# Tuning a nanobody against an anti-sigma factor antagonist

The target was an anti-sigma factor antagonist from Actinomycetota.

Target sequence: MPLTTTSTSTADSVVITLVGDLDAAGAPILADDVERALQRDVKRLVLDLNELNYLSSAGLRQLVYAQQKMNDDVQIVLVGANTRVAQTIRLVGFDQSVVMTDQLPE

Starting nanobody, numbered sequentially rather than by an antibody scheme: QVQLVESGGGLVQPGGSLRLSCAASGFIIDFFGMIWVRQAPGKGPEWIAYISMDGVIFRDDSTKGRFTISRDNAKNTLYLQMTSLKPEDTALYYCARVLNPNLPYIYRGPGTQVTVSS

Computed backbone of the complex, before any changes:
């Protein structure tokens, strides 16, 4: 299922909602959204994964790459990863540098 | 648990060579940026070489191309090949996983000592 995204802003956060599959085709879509979010002076980037069905190796590399492009004071929060997506994130060790949670912040 | 364990240091004469290894566990190095850093007693840390998740290599000019970073993803291991060693290369050498080349290290190993002396 092709990736679709929507963005909303809150006080000092950007929330990007991911629907479908984050794979090689989806990675550039997310990259563009993150680049736009980083043009704002945000403290938190929230990725809402509640409707993300699938995460490939290429998709995960994009998540890591997005983090590496950020200033050190920007926190990444991954919300609502399903069991398989969360397992992939933990297997690679990406969970050690982000916040993973079931609930969207504010 | 995330661990980085360096090995391969020791005492070597000027002009000699060493290959340092950094064995990683608890994460897959192919997905992250990895860096070699050295620290001599009483000095601040000095980055030496960085390899990006895409395999792009950046080297600090201070070593004048004498040091080469590489990795073996099948062994989940990072390497630093050092040649033409000089007394000023004496330091504790450690590897680290970095969020960004300009940010503090998230994980580092305890290091391996390299001593270059006659």
């Amino acid at each position: 299922m092709p990736l679709t995204t929507t963005s909303t802003s809150t006080a000092d956060s950007v929330v990007i909602t991911l629907v479908g599959d984050l794979d090689a085709a989806g990675a550039p879509i997310l990259a563009d959204d993150v680049e736009r979010a980083l043009q704002r002076d945000v403290k938190r980037l929230v990725l809402d994964l509640n409707e993300l069905n699938y995460l490939s190796s290429a998709g995960l590399r994009q998540l890591v790459y997005a983090q590496q492009k950020m200033n050190d004071d920007v926190q990444i929060v991954l919300v609502g990863a399903n069991t398989r997506v969360a397992q992939t994130i933990r297997l690679v060790g990406f969970d050690q540098s982000v916040v993973m949670t079931d609930q969207l912040p504010e | 648990q995330v661990q980085l364990v360096e090995s391969g240091g020791g005492l070597v004469q000027p002009g000699g060579s060493l290959r340092l290894s950094c064995a990683a566990s608890g994460f897959i190095i192919d997905f992250f940026g990895m860096i070699w850093v050295r620290q001599a007693p009483g000095k601040g840390p000095e980055w030496i070489a960085y390899i990006s998740m895409d395999g792009v290599i950046f080297r600090d000019d201070s070593t004048k191309g004498r040091f080469t970073i590489s990795r073996d993803n099948a062994k989940n291991t990072l390497y630093l090949q050092m040649t033409s060693l000089k007394p000023e290369d004496t330091a504790l050498y450690y590897c680290a996983r970095v969020l960004n080349p300009n940010l503090p290290y998230i994980y580092r190993g305890p290091g391996t000592q390299v001593t270059v002396s006659s």

All structures and binding outcomes here were predicted, and none was measured in an experiment.

## The CDR loops and the target's helices

The first variant combined F27→Y in the binder's CDR1 with R97→N in CDR3. F27 had grazed the target's V92 and G93, while R97 had hydrogen-bonded to the backbone of G93. The pair was expected to hurt, so the starting design remained the running best. No reliable binding pose emerged. Asparagine may have been too short to reach the target's backbone, though neither substitution was tested alone.

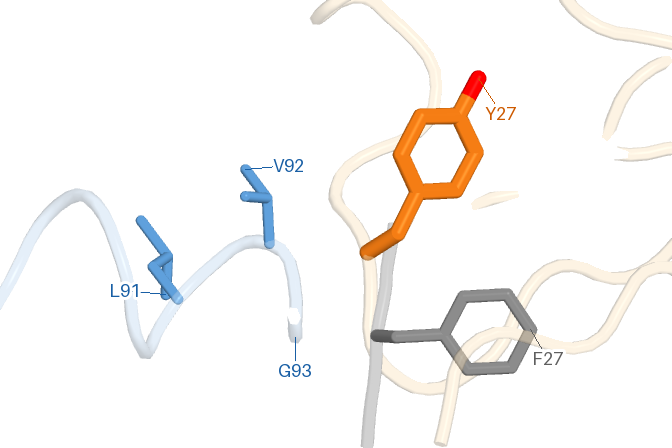
F27→Y beside target L91, V92 and G93, with the old side chain in gray, the new one in orange and target residues in blue. In every panel, a dashed line is a polar contact in that particular model; only those that persist from model to model count as bonds in the text.

Next came S52→N and M53→L, both in CDR2. S52 had made no lasting contact, whereas M53 had rested against the target's R61, V64 and Y65. The modelled interface improved, and both substitutions were carried forward. L53 lay against V64 and Y65, N52 had no steady partner in this model, and the backbone of binder G26 gained a hydrogen bond to target Q96. Leucine might have suited the hydrophobic patch by being less flexible than methionine, but this variant could not apportion the credit.

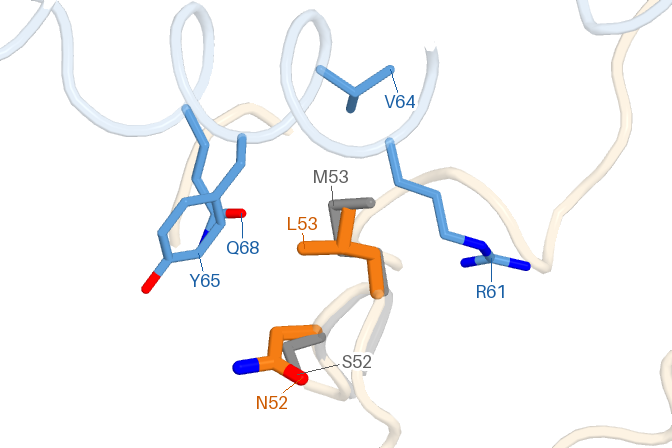
M53→L and S52→N with target R61, V64, Y65 and Q68.

F31→Y in CDR1 was then paired with V98→A in CDR3. F31 had nestled among the target's L60, R61 and V92, and V98 had no consistent contact. This variant was expected to be a weaker binder than the running best and was dropped. Its position on the target was uncertain. Burying a tyrosine hydroxyl could have been costly, or trimming the valine could have loosened CDR3.

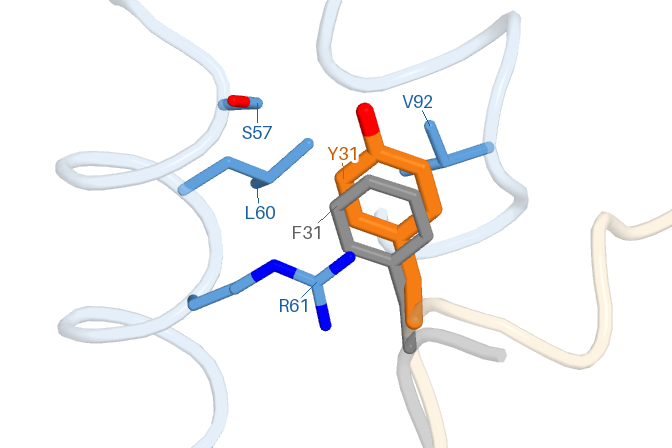
F31→Y with target S57, L60, R61 and V92.

## The end of CDR3

I106→S replaced a binder side chain that had only brushed the target's S97. The substitution was expected to hurt, and isoleucine stayed. The prediction settled on no dependable complex. So faint a contact hardly explained the result, although isoleucine may have supported the loop in a way that small, polar serine could not.

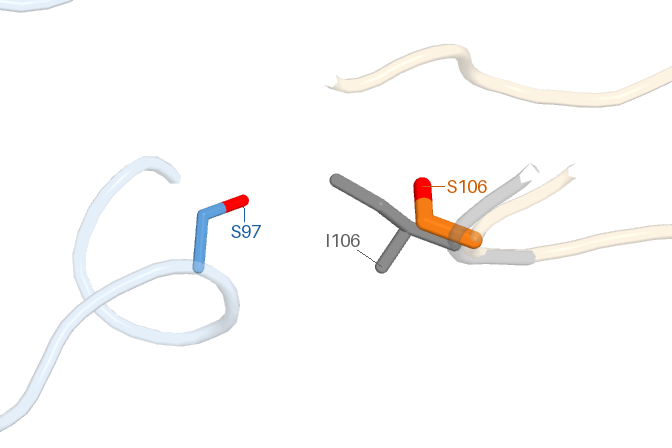
I106→S next to target S97.

One position along, Y107→S replaced a binder tyrosine that had leaned on the target's Q96 and hydrogen-bonded to its backbone. The modelled interface deteriorated relative to the running best, leaving no trustworthy pose to inspect. Serine retained a hydroxyl, but probably lacked the reach and the broad aromatic surface needed to cover Q96.

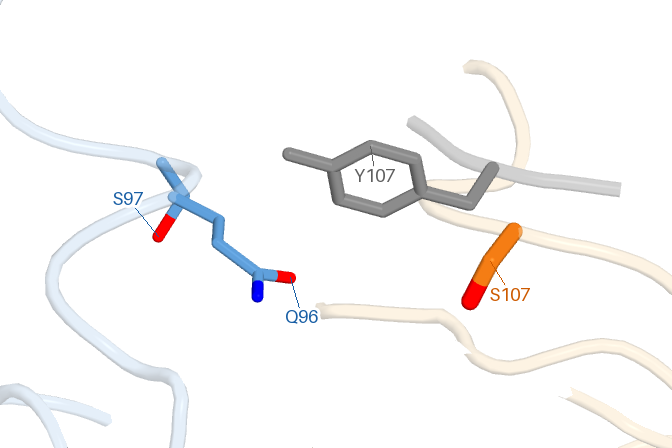
Y107→S next to target Q96 and S97.

## The hydrophobic patch and its rim

In CDR1, F32→M exchanged a ring that had sat against the target's V64, V92 and F94 for a flexible chain. The result was expected to be a much weaker binder, and F32 was retained. The variant could not be placed with confidence. Since methionine is also hydrophobic, the loss suggested that this site depended on the shape and rigidity of the ring as well as its nonpolar character.

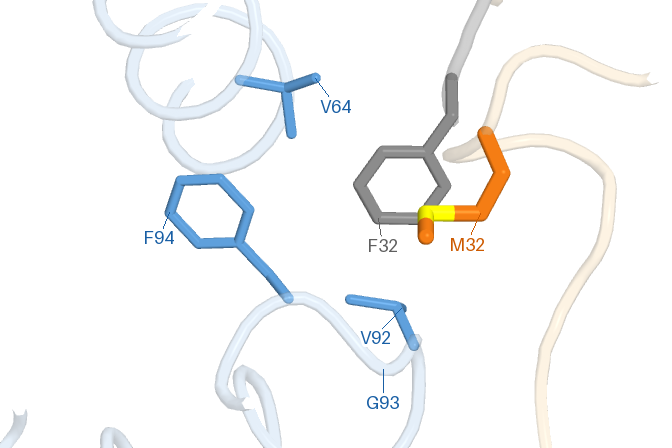
F32→M with target V64, V92, G93 and F94.

Another variant joined F31→W with L53→D. The binder's F31 had contacted target L60, R61 and V92, and its L53 had covered target V64 and Y65. Here the modelled interface deteriorated sharply, and neither substitution was kept. No convincing pose was found. Tryptophan may have been too bulky, and aspartate would have brought a charge to a largely nonpolar surface, so either or both could have been responsible.

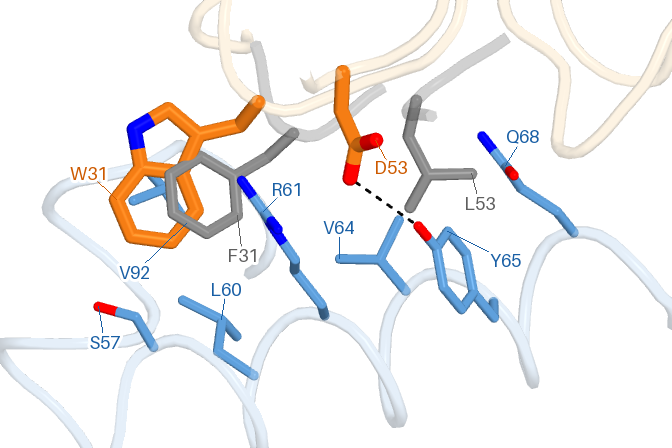
F31→W and L53→D with target S57, L60, R61, V64, Y65, Q68 and V92.

In CDR3, P104→K changed a proline that had only skimmed the target's D72. This was expected to help greatly, and the variant became the running best. K104 lay against D72, and binder F32 added contact with target G93. Meanwhile, binder V2 lost its contact with target Q96, and binder R97 and Y107 lost hydrogen bonds to target S97 and the Q96 backbone, respectively. A positive charge near the acidic D72 plausibly outweighed those losses, although no salt bridge was seen. Removing proline might also have let the loop settle differently.

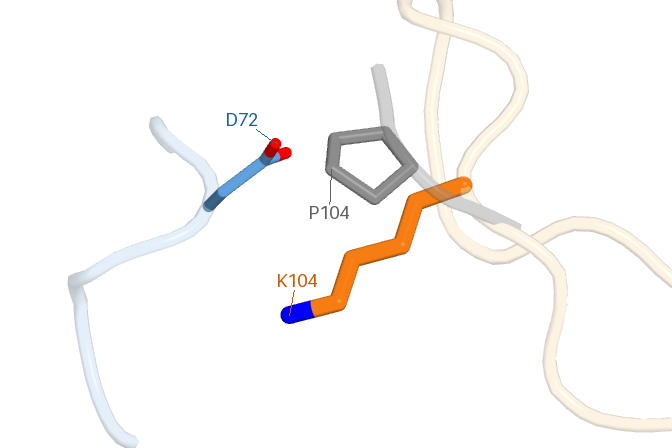
P104→K next to target D72.

I28→W in CDR1 was tried together with I106→S. I28 had pressed against the target's V92, with a hydrogen bond joining their backbones, while I106 had lightly touched target Q96 and S97. A far weaker binder than the running best was expected, and the model offered no reliable arrangement. The serine had already been unfavorable alone in an earlier design. Tryptophan may have added to the damage by prying the paired backbones apart, but its effect was not isolated.

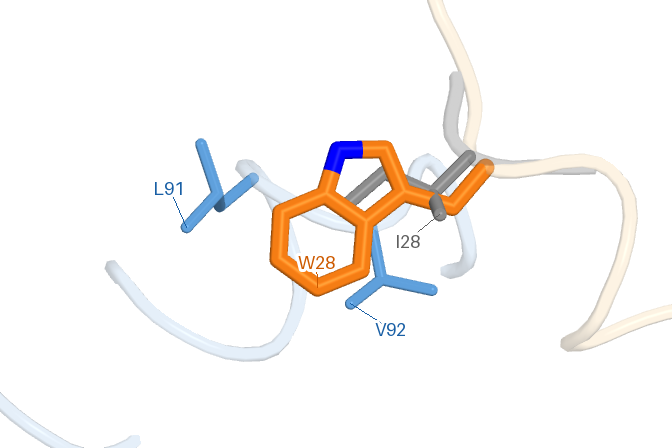
I28→W next to target L91 and V92.

## CDR2 and its surroundings

F58→Y added a hydroxyl to a binder residue with no stable contact on the target. The variant was expected to be a stronger binder and took over as the running best. Y58 made no steady contact either, so the contacts did not explain the gain.

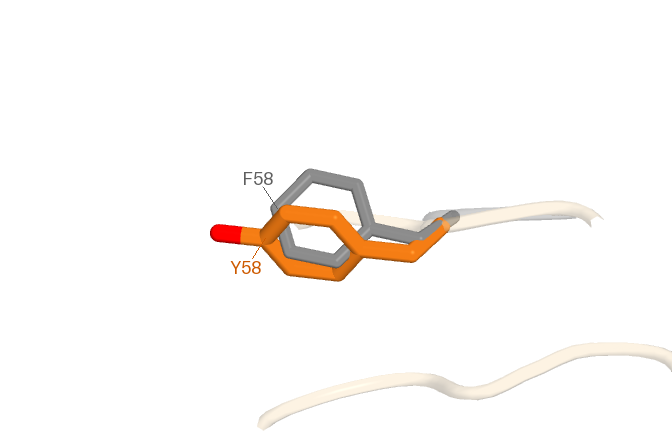
F58→Y, with no target residue close enough to be drawn.

L53→M restored the binder's original methionine while keeping N52. In the running best, leucine touched the target's R61, V64 and Y65. The reversal was expected to hurt, so leucine remained. Methionine reached the same residues, but binder F31 lost contact with target S57, and a hydrogen bond that binder N52 had by then formed with target Q68 disappeared. This comparison isolated a benefit of leucine, whose branched shape perhaps positioned its neighbors better.

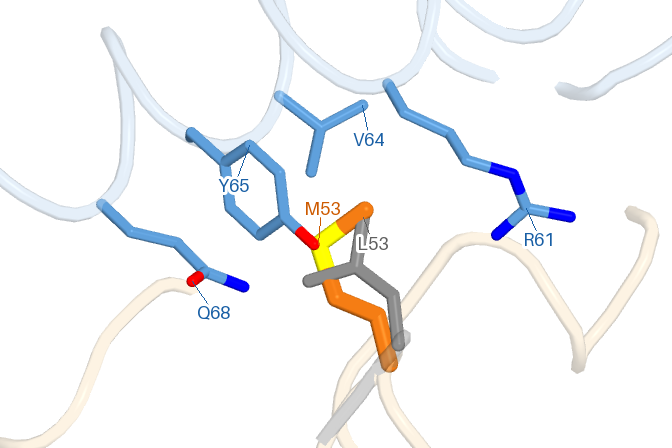
L53→M with target R61, V64, Y65 and Q68.

## The start of CDR3

L99→S shortened a binder side chain that had rested on the target's Q67. The modelled interface deteriorated markedly, and the variant was set aside. Serine made only glancing contact with target Q67, Q68 and D72. Binder R97 gained a hydrogen bond to target S97, while binder N52 lost its bond to Q68. Leucine had probably filled space along the glutamine's carbon chain that serine left empty.

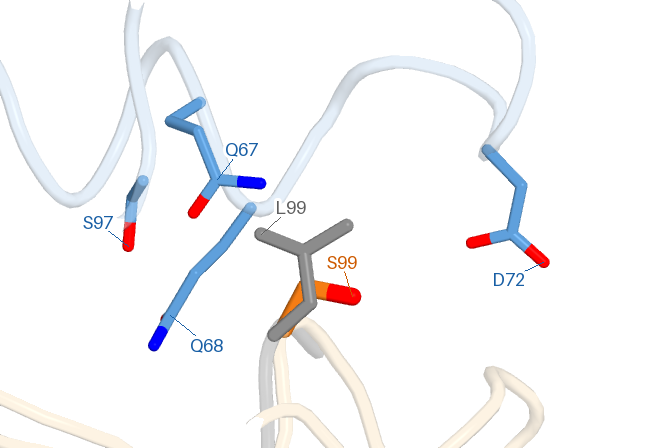
L99→S with target Q67, Q68, D72 and S97.

R97→K kept the positive charge of a binder residue that had hydrogen-bonded to the target's Q96 and G93 backbone. It was expected to hurt badly, and arginine stayed. Lysine bonded to the same partners, and binder V2 even regained contact with Q96, so the contacts did not account for the loss. Arginine's flat guanidinium group may have offered a geometry that lysine's amine could not match.

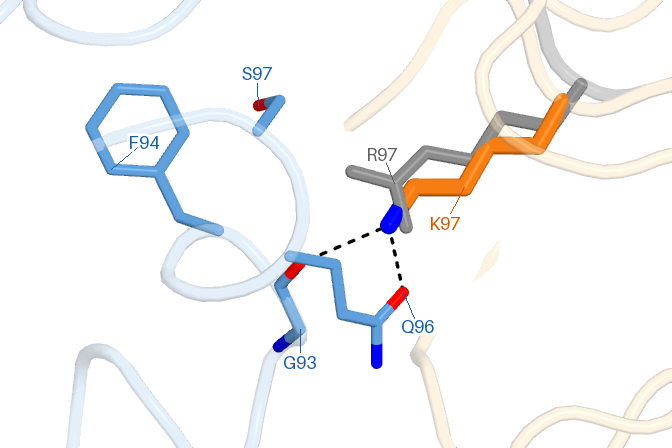
R97→K with target G93, F94, Q96 and S97.

L99→N put a polar residue of similar size in place of the binder leucine lying on target Q67. This variant was expected to bind much more weakly than the running best. Asparagine still touched Q67, hydrogen-bonded to it through the binder backbone, and bonded to target S97, as did binder R97. However, binder I28 lost contact with target L91, and binder N52 lost its bond to target Q68. Together with the serine result, this suggested a need for nonpolar bulk at position 99. New hydrogen bonds may bring little when polar groups must give up water to form them.

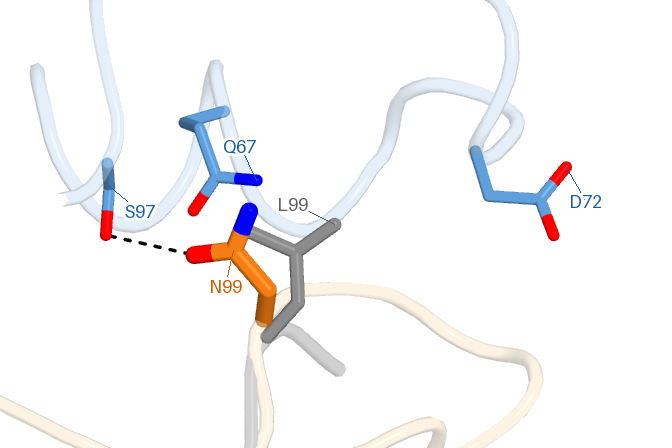
L99→N with target Q67, D72 and S97.

## The loops around target Q68

N52→S returned the binder to its original serine, replacing the asparagine that had hydrogen-bonded to the target's Q68. The substitution was expected to hurt and was not adopted. Serine found no steady partner, probably because it was too short to reach Q68. Each of the early CDR2 substitutions had now been reversed separately, and the predictions favored keeping both.

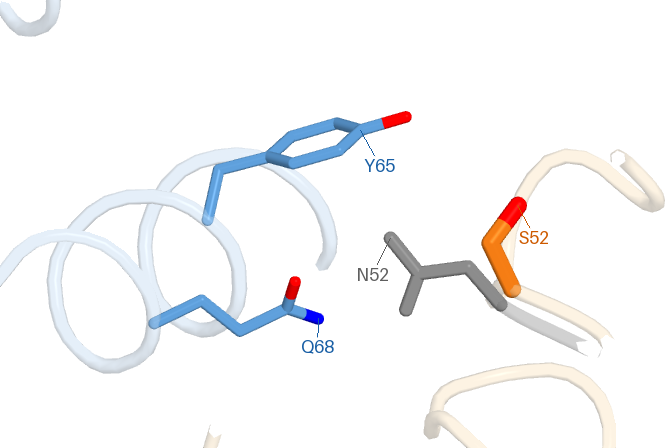
N52→S next to target Y65 and Q68.

F31→Y was next combined with I106→W. The binder's F31 had fitted against target S57, L60, R61 and V92, and its I106 had grazed target Q96 and S97. The modelled interface deteriorated severely, leaving the running best unchanged. Y31 kept its contacts except for S57, and W106 settled against S97. Binder V2, R97 and P101 gained interactions with target Q96, S97 and Q68, respectively, but binder G26, F32 and N52 lost theirs with target Q96, G93 and Q68. The larger side chains may have shifted the whole binder, though neither could be blamed alone.

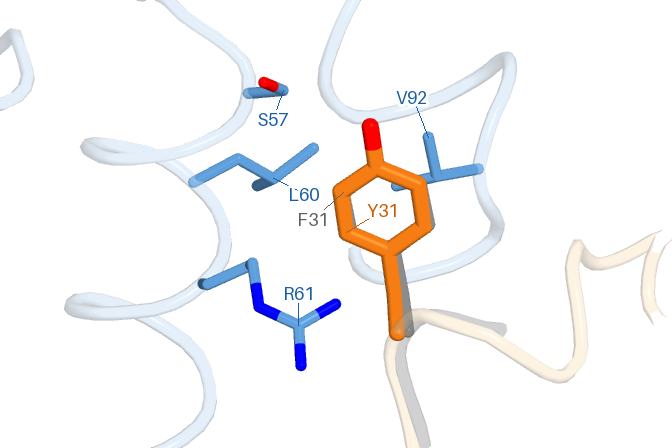
F31→Y among target S57, L60, R61 and V92.

P101→L altered a CDR3 proline that had no persistent contact in the running best. The variant was expected to be a stronger binder and was carried forward. L101 lay against the target's Q68, and their backbones formed a hydrogen bond. Nearby, binder N100 gained a hydrogen bond to the backbone of target M70, and binder N102 gained one to target D72. Proline lacks a backbone NH and restricts loop shape, so replacing it plausibly let this stretch draw closer to the target.

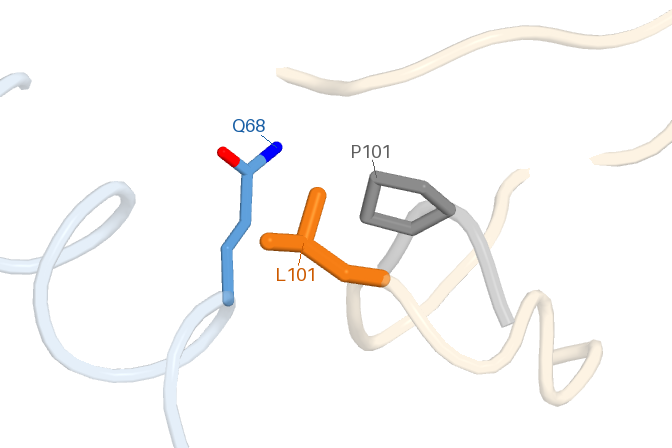
P101→L next to target Q68.

## The whole interface

The best design overall carried S52→N, M53→L, F58→Y, P101→L and P104→K. It was expected to be a much stronger binder than the starting nanobody, and its interface was modelled with confidence.

Final sequence: QVQLVESGGGLVQPGGSLRLSCAASGFIIDFFGMIWVRQAPGKGPEWIAYINLDGVIYRDDSTKGRFTISRDNAKNTLYLQMTSLKPEDTALYYCARVLNLNLKYIYRGPGTQVTVSS

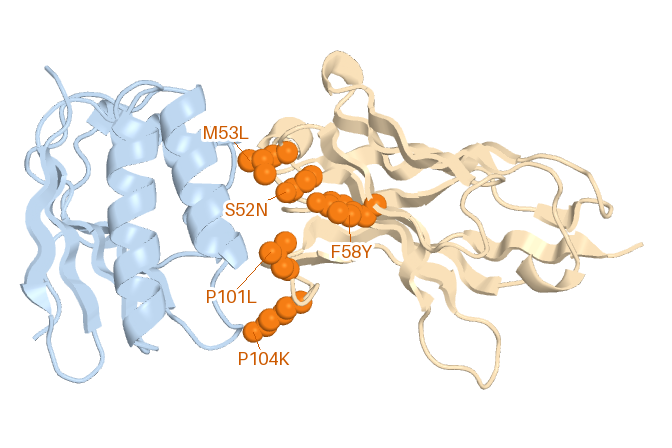
The final complex, with the target in pale blue, the binder in pale orange and the side chains that differ from the start as orange spheres.

The predictions favored a closely fitted hydrophobic center, with the binder's I28, F31, F32 and L53 covering the target surface around L60, V64, Y65, V92 and F94. Phenylalanine was preferred at 32 and leucine at 53, while support for isoleucine at 28 and phenylalanine at 31 came only from paired substitutions. Binder D30 formed a salt bridge with target R61, but was never varied.

Around that center, the models favored a binder with asparagine at 52 and leucine at 101 for target Q68, leucine at 99 for target Q67, and lysine at 104 beside target D72. They also preferred arginine at 97 for target G93 and Q96, and tyrosine at 107 against Q96. The binder's Y58 and I106 were favored despite little or no direct contact.

The substitutions to avoid, by these predictions, were polar residues at binder position 99, serine at 52, 106 or 107, and even the seemingly mild F32→M, L53→M and R97→K. Larger aromatics at 28, 31 or 106 and aspartate at 53 were also suspect, although each was tried only in combination. Side-chain shape and fit appeared to matter more than simply adding hydrogen bonds.